# Designing a minibinder against a Shewanella DUF4019 protein

An exposed nonpolar surface poses a particular chemical problem: a binder must cover it closely enough to displace water while leaving nearby polar groups with partners. The site here, on a DUF4019 domain-containing protein from Shewanella, combined aromatic and aliphatic side chains with scattered polar ones. The binder was a 72-residue miniprotein. Every structure and outcome below was computed, and none was measured.

Target sequence: MTKNLIAALLVLLSPFAWSQQSTGSEPAKQWLTIIDTGAYAESWQKAGSLFKTQLSQQRWVETLQGIRAPLGEVISRSEFSAGNFSSLPGAPDGEYVVLQYQTRFQNKAASTEILTLSKKSGQWLTVGYFIK

Starting binder: MKEKIKKFIKKNPKFSYAYFQFQQYLIANPGLSEEEQEKELEEFFEDLEKYAEENGPSLEDPFVFFLKYMAQ

The predicted pose of the binder on its target:
């Protein structure tokens, strides 16, 4: 009897919990997959409005073709930091998360990727990305 | 150093997002002491000032400058 109730609760909670990711890590991975395929125009189109006010789609594509494309394929990527913020200098107050990844590329053995997401209307959207 | 940078950003608000991204990188970096963070922030600010002096009315977005700066 209790097994059927637990199974029903797990089904209701599991899909709901995934769709409401509070840390932003899953939306971040999805956005980074777009970058990994070289679809830089799509990455801009799927970004948040704050990001789009920083530079045009054309400037974004040209920049990543220069700084990201030469690094080649991702060999490994590990999230090692996630920080939550309610305020960013130069940006409206809101819900932000800054994620950091230790990333090995085919042509650069040690890099850090820094990704900033903003939560708007229940969705985490990319509003910043850079490679160090 | 932080007050000097804040005054610069107030005068040049287009750099505010680049400055925030760099500062968050430093604060979230588990390998840097506060002293090391301050040194890296100082170095970033010196390069930012140099960029601003050399370009005047910028030929590139400050965020594009930041992206290229961090990728080197």
């Amino acid at each position: 009897m209790t097994k059927n109730l637990i199974a029903a609760l797990l089904v209701l909670l599991s899909p709901f919990a995934w769709s409401q990711q509070s840390t932003g890590s899953e939306p971040a991975k999805q956005w980074l997959t777009i970058i990994d395929t070289g679809a830089y125009a799509e990455s801009w189109q799927k970004a948040g409005s704050l990001f789009k006010t920083q530079l045009s789609q054309q400037r974004w594509v040209e920049t990543l073709q220069g700084i990201r494309a030469p690094l080649g394929e991702v060999i490994s990527r590990s999230e090692f930091s996630a920080g939550n913020f309610s305020s960013l200098p130069g940006a409206p107050d809101g819900e932000y998360v800054v994620l950091q990844y230790q990333t090995r590329f085919q042509n650069k053995a040690a890099s850090t990727e820094i990704l900033t997401l903003s939560k708007k209307s229940g969705q985490w959207l990319t509003v910043g990305y850079f490679i160090k | 150093m932080k007050e000097k940078i804040k005054k610069f950003i107030k005068k040049n608000p287009k750099f505010s997002y680049a400055y925030f991204q760099f500062q968050q990188y430093l604060i979230a970096n588990p390998g840097l002491s506060e002293e090391e963070q301050e040194k890296e922030l100082e170095e970033f600010f010196e390069d930012l000032e140099k960029y601003a002096e050399e370009n005047g009315p910028s030929l590139e977005d400050p965020f594009v400058f930041f992206l290229k700066y961090m990728a080197q």

At the start, binder helix 2 lay mainly across the target's strands and the loop containing L88 and P89. Binder helix 4 ran past target Q54, L55 and W60 toward F130. A script chose the substitutions, and each mutant was built from and compared with the incumbent, the best design up to that point.

## 1. F20E and F63H

Binder F20 rested against target L88 and P89, and binder F63 against target F51, Q54 and L55. With F20E and F63H, predicted binding suffered, and the mutant could not be placed reliably on the target. Both substitutions brought polar groups to largely nonpolar surroundings, so either could have been responsible.

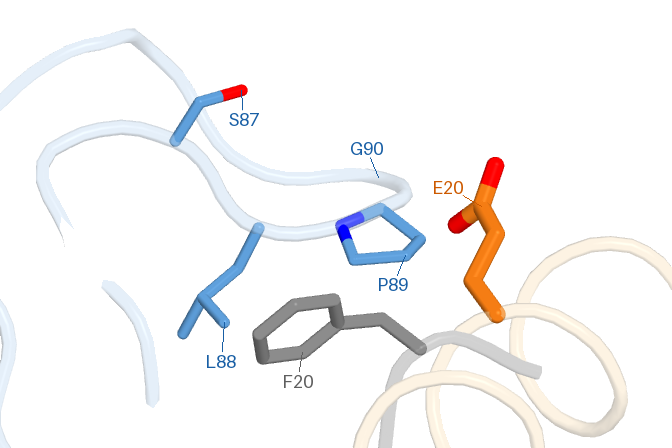
F20E is shown near target L88, P89 and G90, with the old side chain gray, the new one orange and target residues blue. In every panel, a dashed line is a polar contact in that particular model; the text goes by what most predictions agree on, which may be fewer bonds.

## 2. Q21R

Binder Q21 lay against the ring of target F130. The complex bearing Q21R was predicted to be far looser than the incumbent's, and no trustworthy arrangement emerged. Arginine is longer than glutamine and charged, and this spot beside the target's strands probably could not accommodate its bulk, its charge or both.

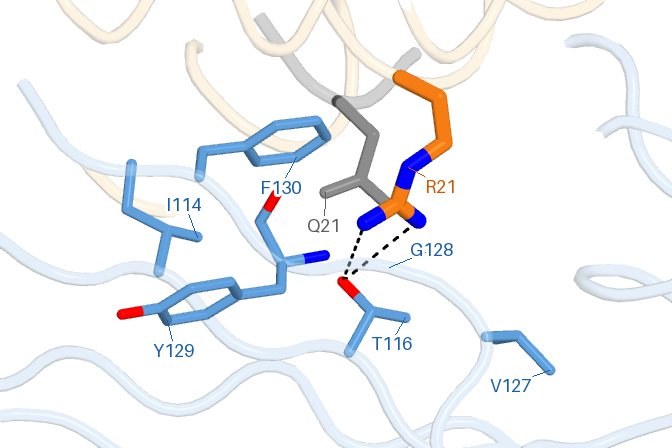
Q21R is shown near target V127, G128, Y129 and F130.

## 3. L67K

Binder L67 nestled among target W60, T63 and F130. In the model, L67K left the binder much worse at binding, with no dependable docking position. Leucine suits a recess bordered by aromatic rings, whereas lysine would presumably have had to shed water from its charged tip without gaining an acidic partner.

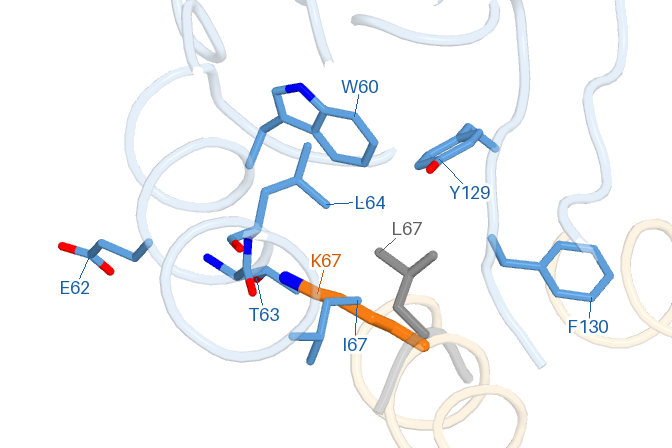
L67K is laid onto the incumbent's pose near target W60, T63, I67 and F130.

## 4. Q24L and F63I

Binder Q24 contacted target F85 and V98, while F63 lay along target F51, Q54 and L55. Together, Q24L and F63I helped predicted binding, and this mutant became the incumbent.

L24 kept the glutamine's neighbours and added target L88, while I63 retained target Q54 and L55. Binder I27 reached target F85, and binder Q21 drew away from target F130. Replacing an amide with a hydrocarbon on a nonpolar patch was a plausible source of the gain, although neither substitution was tested alone.

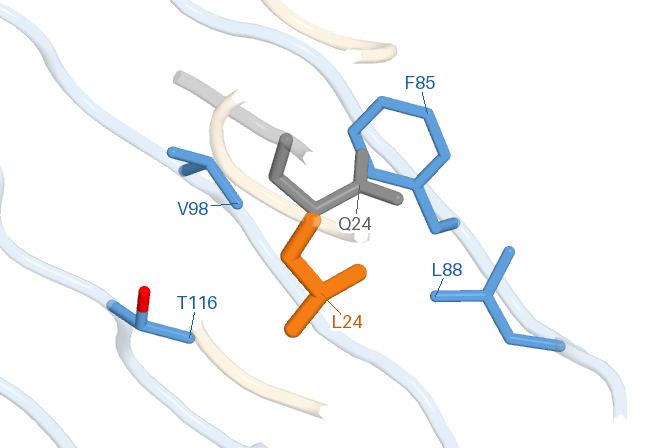
Q24L is shown near target F85, L88, V98 and T116.

## 5. L59K, D61N and P62A

Binder L59 and P62 had no persistent target contacts, while binder D61 touched target L55 and formed a salt bridge with target R59. With L59K, D61N and P62A, predicted binding improved greatly, and all three were carried forward.

K59 only grazed target T53 and Q54, N61 hydrogen-bonded to target R59, and A62 made no lasting contact. Binder Y17, Y19 and F20 picked up target F51, P89 and G90, respectively, while binder L24 left target L88 and V98. These exchanges did not readily explain so large a gain. Alanine may have steadied helix 4, but its contribution could not be separated from the others.

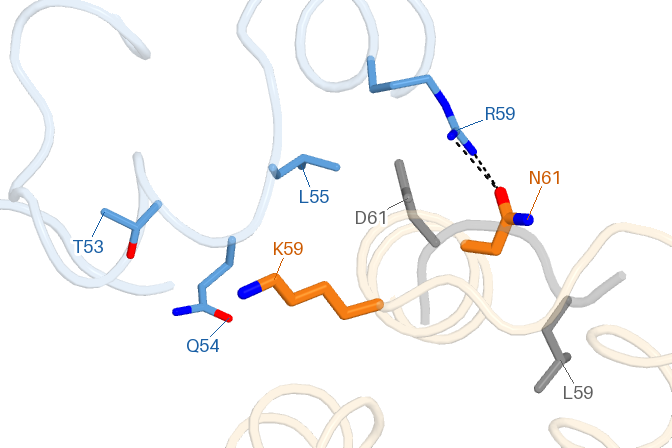
D61N and L59K are shown near target T53, Q54, L55 and R59.

## 6. K59E, E60W and A71E

Binder K59 skimmed target T53 and Q54. Binder E60 lay against target L55, hydrogen-bonded to the side chain and backbone of target S56, and formed a salt bridge with target R59. Binder A71 touched target I67 and shared a backbone hydrogen bond with target I131.

The complex bearing K59E, E60W and A71E was likely far looser than the incumbent's, and its geometry was uncertain. Tryptophan could not reproduce the carboxylate's polar network, and glutamate at 71 placed a charge beside a nonpolar residue. Either might have contributed, as might the charge reversal at 59.

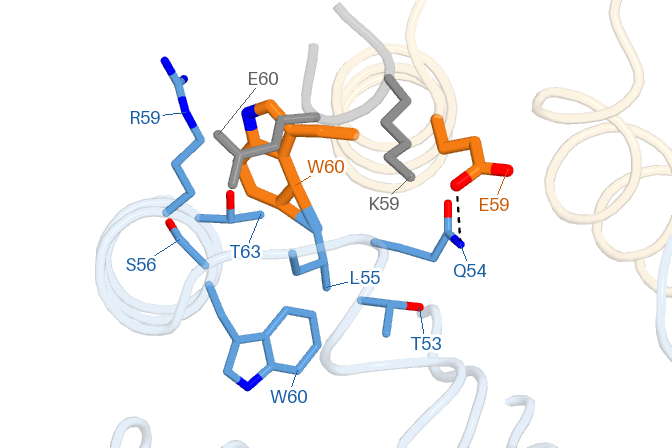
E60W and K59E are shown near target Q54, L55, S56 and R59.

## 7. F20N, L67K and K68E

Binder F20 sat against target L88, G90 and A91, binder L67 against target W60, T63 and F130, and binder K68 at the edge of target I67. F20N, L67K and K68E appeared to leave the binder far worse at binding, with no credible modelled complex. L67K had already been very damaging alone, so this mutant revealed little about the other two substitutions.

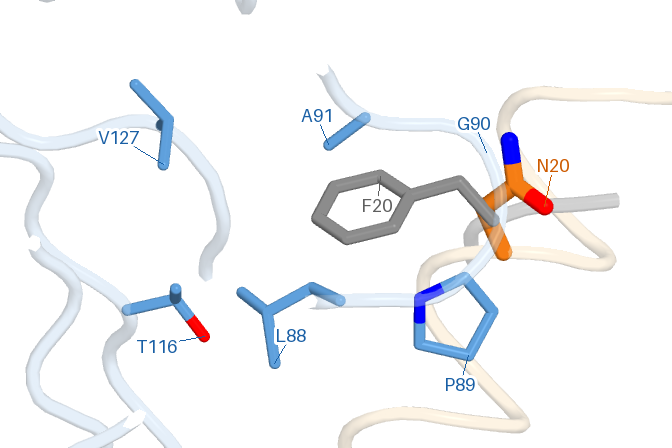
F20N is shown near target L88, P89, G90 and A91.

## 8. L24W and N29S

In the incumbent, binder L24 leaned on target T116 and F130, and binder N29 hydrogen-bonded to target K132. L24W with N29S hurt predicted binding badly.

W24 kept target T116 but left F130, reaching L88 and hydrogen-bonding to the P89 backbone. S29 lost the bond to K132 and merely brushed target Q100. Binder F20 traded target L88 for P89. The indole may have been too large for the leucine's space, though the lost hydrogen bond could also have mattered.

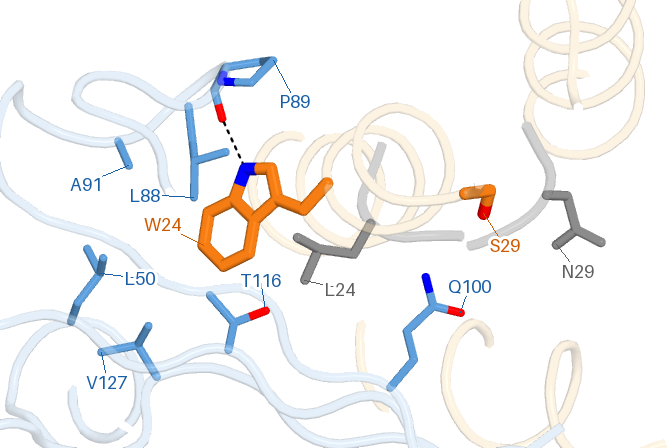
L24W and N29S are shown near target L88, P89, Q100 and T116.

## 9. D47K

Binder D47, in helix 3, had no regular contact with the target. Under D47K, predicted binding was essentially unaffected, and the incumbent stayed. K47 also remained clear of the target, which probably explained why reversing the charge mattered so little. Binder Y17 lost target F51 and binder N29 lost its bond to target K132, suggesting that neither contact was essential.

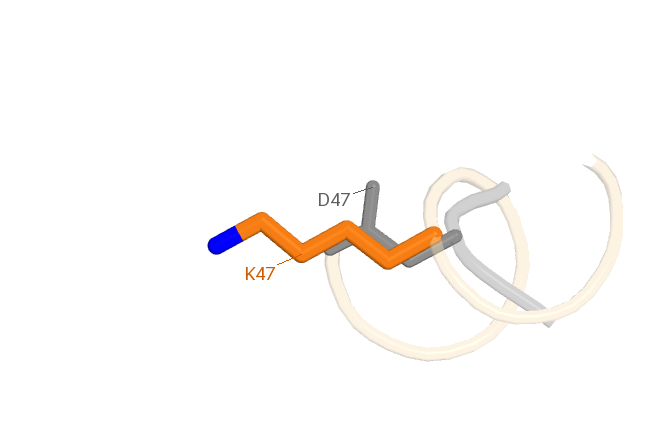
D47K is shown with no target residue close enough to draw.

## 10. L24P, E60Y and I63L

Binder L24 contacted target T116 and F130, binder E60 engaged target L55, S56 and R59, and binder I63 adjoined target Q54 and L55. The complex bearing L24P, E60Y and I63L was predicted to be much looser, and no convincing orientation was found. Proline lacks the backbone NH needed within a helix, and tyrosine cannot form glutamate's salt bridge. Either liability could have masked any effect of the conservative I63L.

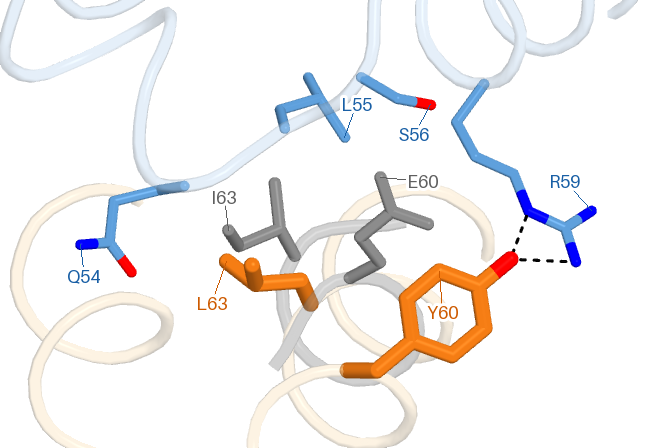
E60Y and I63L are shown near target Q54, L55, S56 and R59.

## 11. I63E, F66V and L67Y

Binder I63 lay beside target Q54 and L55, binder F66 on target F130, and binder L67 among target W60, T63 and F130. In the model, I63E, F66V and L67Y left the binder markedly worse at binding.

E63 gained hydrogen bonds to target S56 and a salt bridge with target R59. However, V66 only grazed target L55, and Y67 kept target W60 and T63 but exchanged F130 for L55 and R59. Binder Y25 also lost target F130 and K132. The new polar bonds apparently could not compensate for the lost packing around F130.

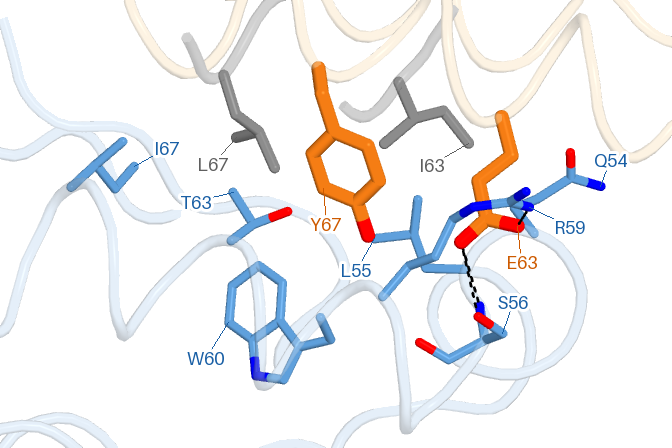
L67Y and I63E are shown near target L55, S56, R59, W60 and T63.

## 12. F20L, N29S and E60K

Binder F20 covered target L88, G90 and A91, binder N29 bonded to target K132, and binder E60 engaged target L55, S56 and R59. F20L, N29S and E60K together severely weakened predicted binding.

L20 retained only target A91, S29 made glancing contact with target Q100, and K60 had no stable partner. Leucine evidently covered less of the loop than phenylalanine, and lysine may have been repelled by target R59. Their shares of the loss remained unresolved.

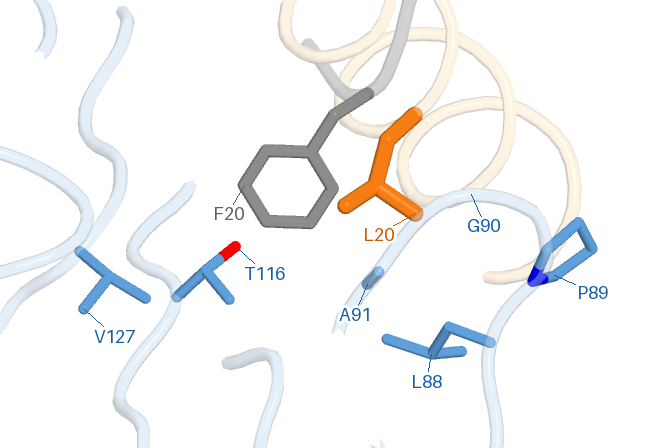
F20L is shown near target L88, P89, G90 and A91.

## 13. A28G, V64A and L67E

Binder A28 touched target I114, binder V64 lightly met target L55, R59 and T63, and binder L67 occupied the recess by target W60 and F130. With A28G, V64A and L67E, predicted binding suffered heavily, and the binder's placement was unreliable. Glutamate at 67 probably faced the same burial penalty as lysine, although glycine could also have destabilized helix 2.

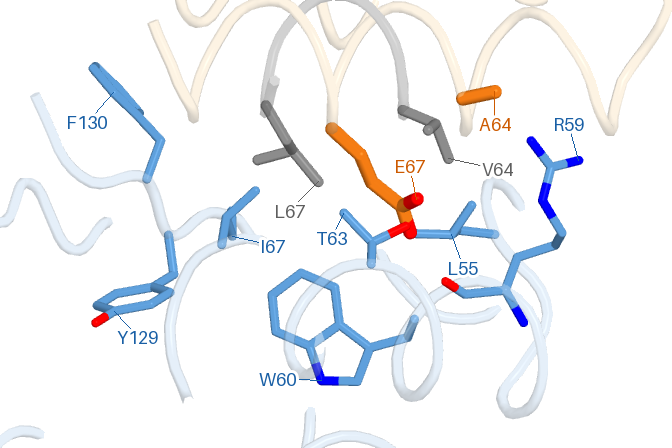
L67E and V64A are laid onto the incumbent's pose near target L55, R59, W60, T63 and F130.

## 14. Y19K and Q23R

Binder Y19 and Q23 both rested on target P89. The complex bearing Y19K and Q23R was likely far looser than the incumbent's.

Both new side chains still reached P89, while binder L24 lost target T116, binder Y17 lost target F51, and binder V64 settled against target R59. These modest changes did not account for the size of the loss. Neighbouring positive charges may have suited the nonpolar loop poorly.

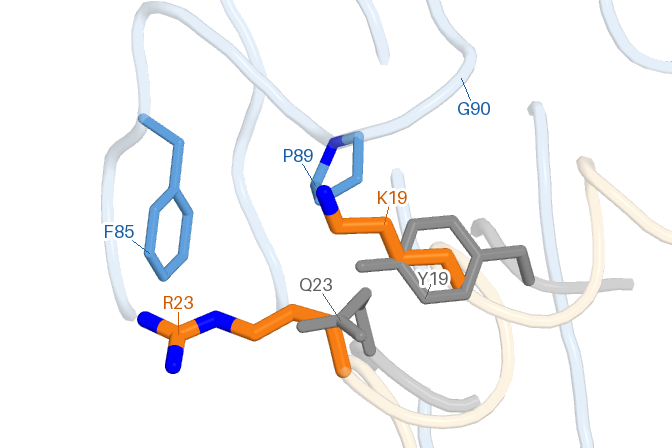
Q23R and Y19K are shown near target F85, P89 and G90.

## 15. K4L

Binder K4, in helix 1, made no sustained contact with the target. In the model, K4L left the binder better at binding, and the mutant became the incumbent.

L4 made no sustained contact either, but binder K2, K6 and I9 now gathered against target P89, which binder Y19 released. Binder Y17 and I27 lost target F51 and F85, respectively. The benefit was probably indirect, perhaps because leucine changed how helix 1 sat within the binder.

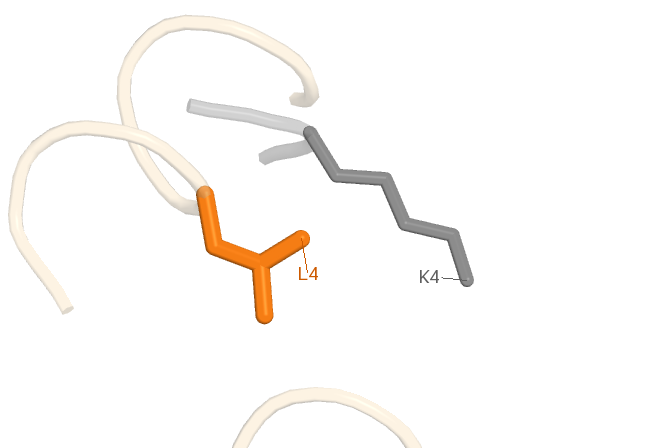
K4L is shown with no target residue close enough to draw.

## 16. Y17S, L24H and N29Q

Binder Y17 lay against target L50 and Q54 and hydrogen-bonded to the backbone of target V127. Binder L24 fitted among target F85, V98, T116 and F130, and binder N29 skirted target K132. Y17S, L24H and N29Q greatly hurt predicted binding.

The binder shifted, and helix 1 left target P89. S17 and H24 only brushed target Q54 and L88, respectively, and Q29 found no steady partner. Serine was probably too short to replace tyrosine, and histidine a poor match for the nonpolar patch, though neither effect was isolated.

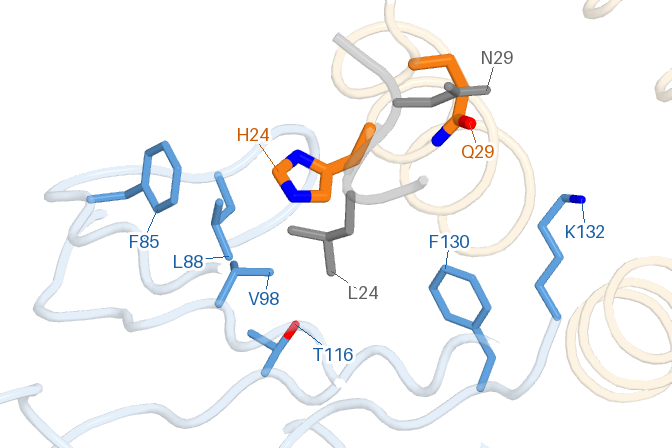
L24H and N29Q are shown near target F85, L88, V98, T116, F130 and K132.

## The final design and what the target favored

The best design was mutant 15, carrying K4L, Q24L, L59K, D61N, P62A and F63I. It was predicted to bind far better than the starting binder, and its interface was modelled with confidence.

Final binder: MKELIKKFIKKNPKFSYAYFQFQLYLIANPGLSEEEQEKELEEFFEDLEKYAEENGPSKENAIVFFLKYMAQ

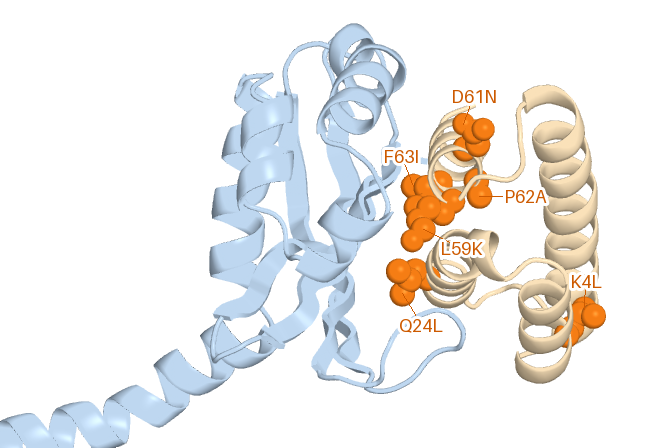
The whole final complex is shown with the target pale blue, the binder pale orange and the side chains that differ from the start as orange spheres.

The predictions favored close nonpolar coverage of target F130 and its surroundings. Binder L67 filled the recess by target W60 and T63, binder L24 covered the patch by target F85 and V98, and binder Y25, F66 and M70 also met F130. Phenylalanine at binder position 20 spanned the target's L88 to A91 loop, with binder Q23 and helix 1 against target P89. Isoleucine served at binder position 63, beside target Q54.

The favored polar groups had specific partners: binder E60 with target S56 and R59, binder N61 with target R59, and binder Y17, Q23 and A71 with the target backbone at V127, P89 and I131, respectively.

The clearest predicted liabilities, each tested alone, were arginine at binder position 21 and lysine at 67. Combined substitutions argued more tentatively against smaller or polar residues at 20, tryptophan, histidine or proline at 24, paired positive charges at 19 and 23, and loss of the carboxylate at 60. Overall, the predictions favored well-fitted hydrophobic side chains at the centre of the site, with charges kept where water or a complementary partner could reach them.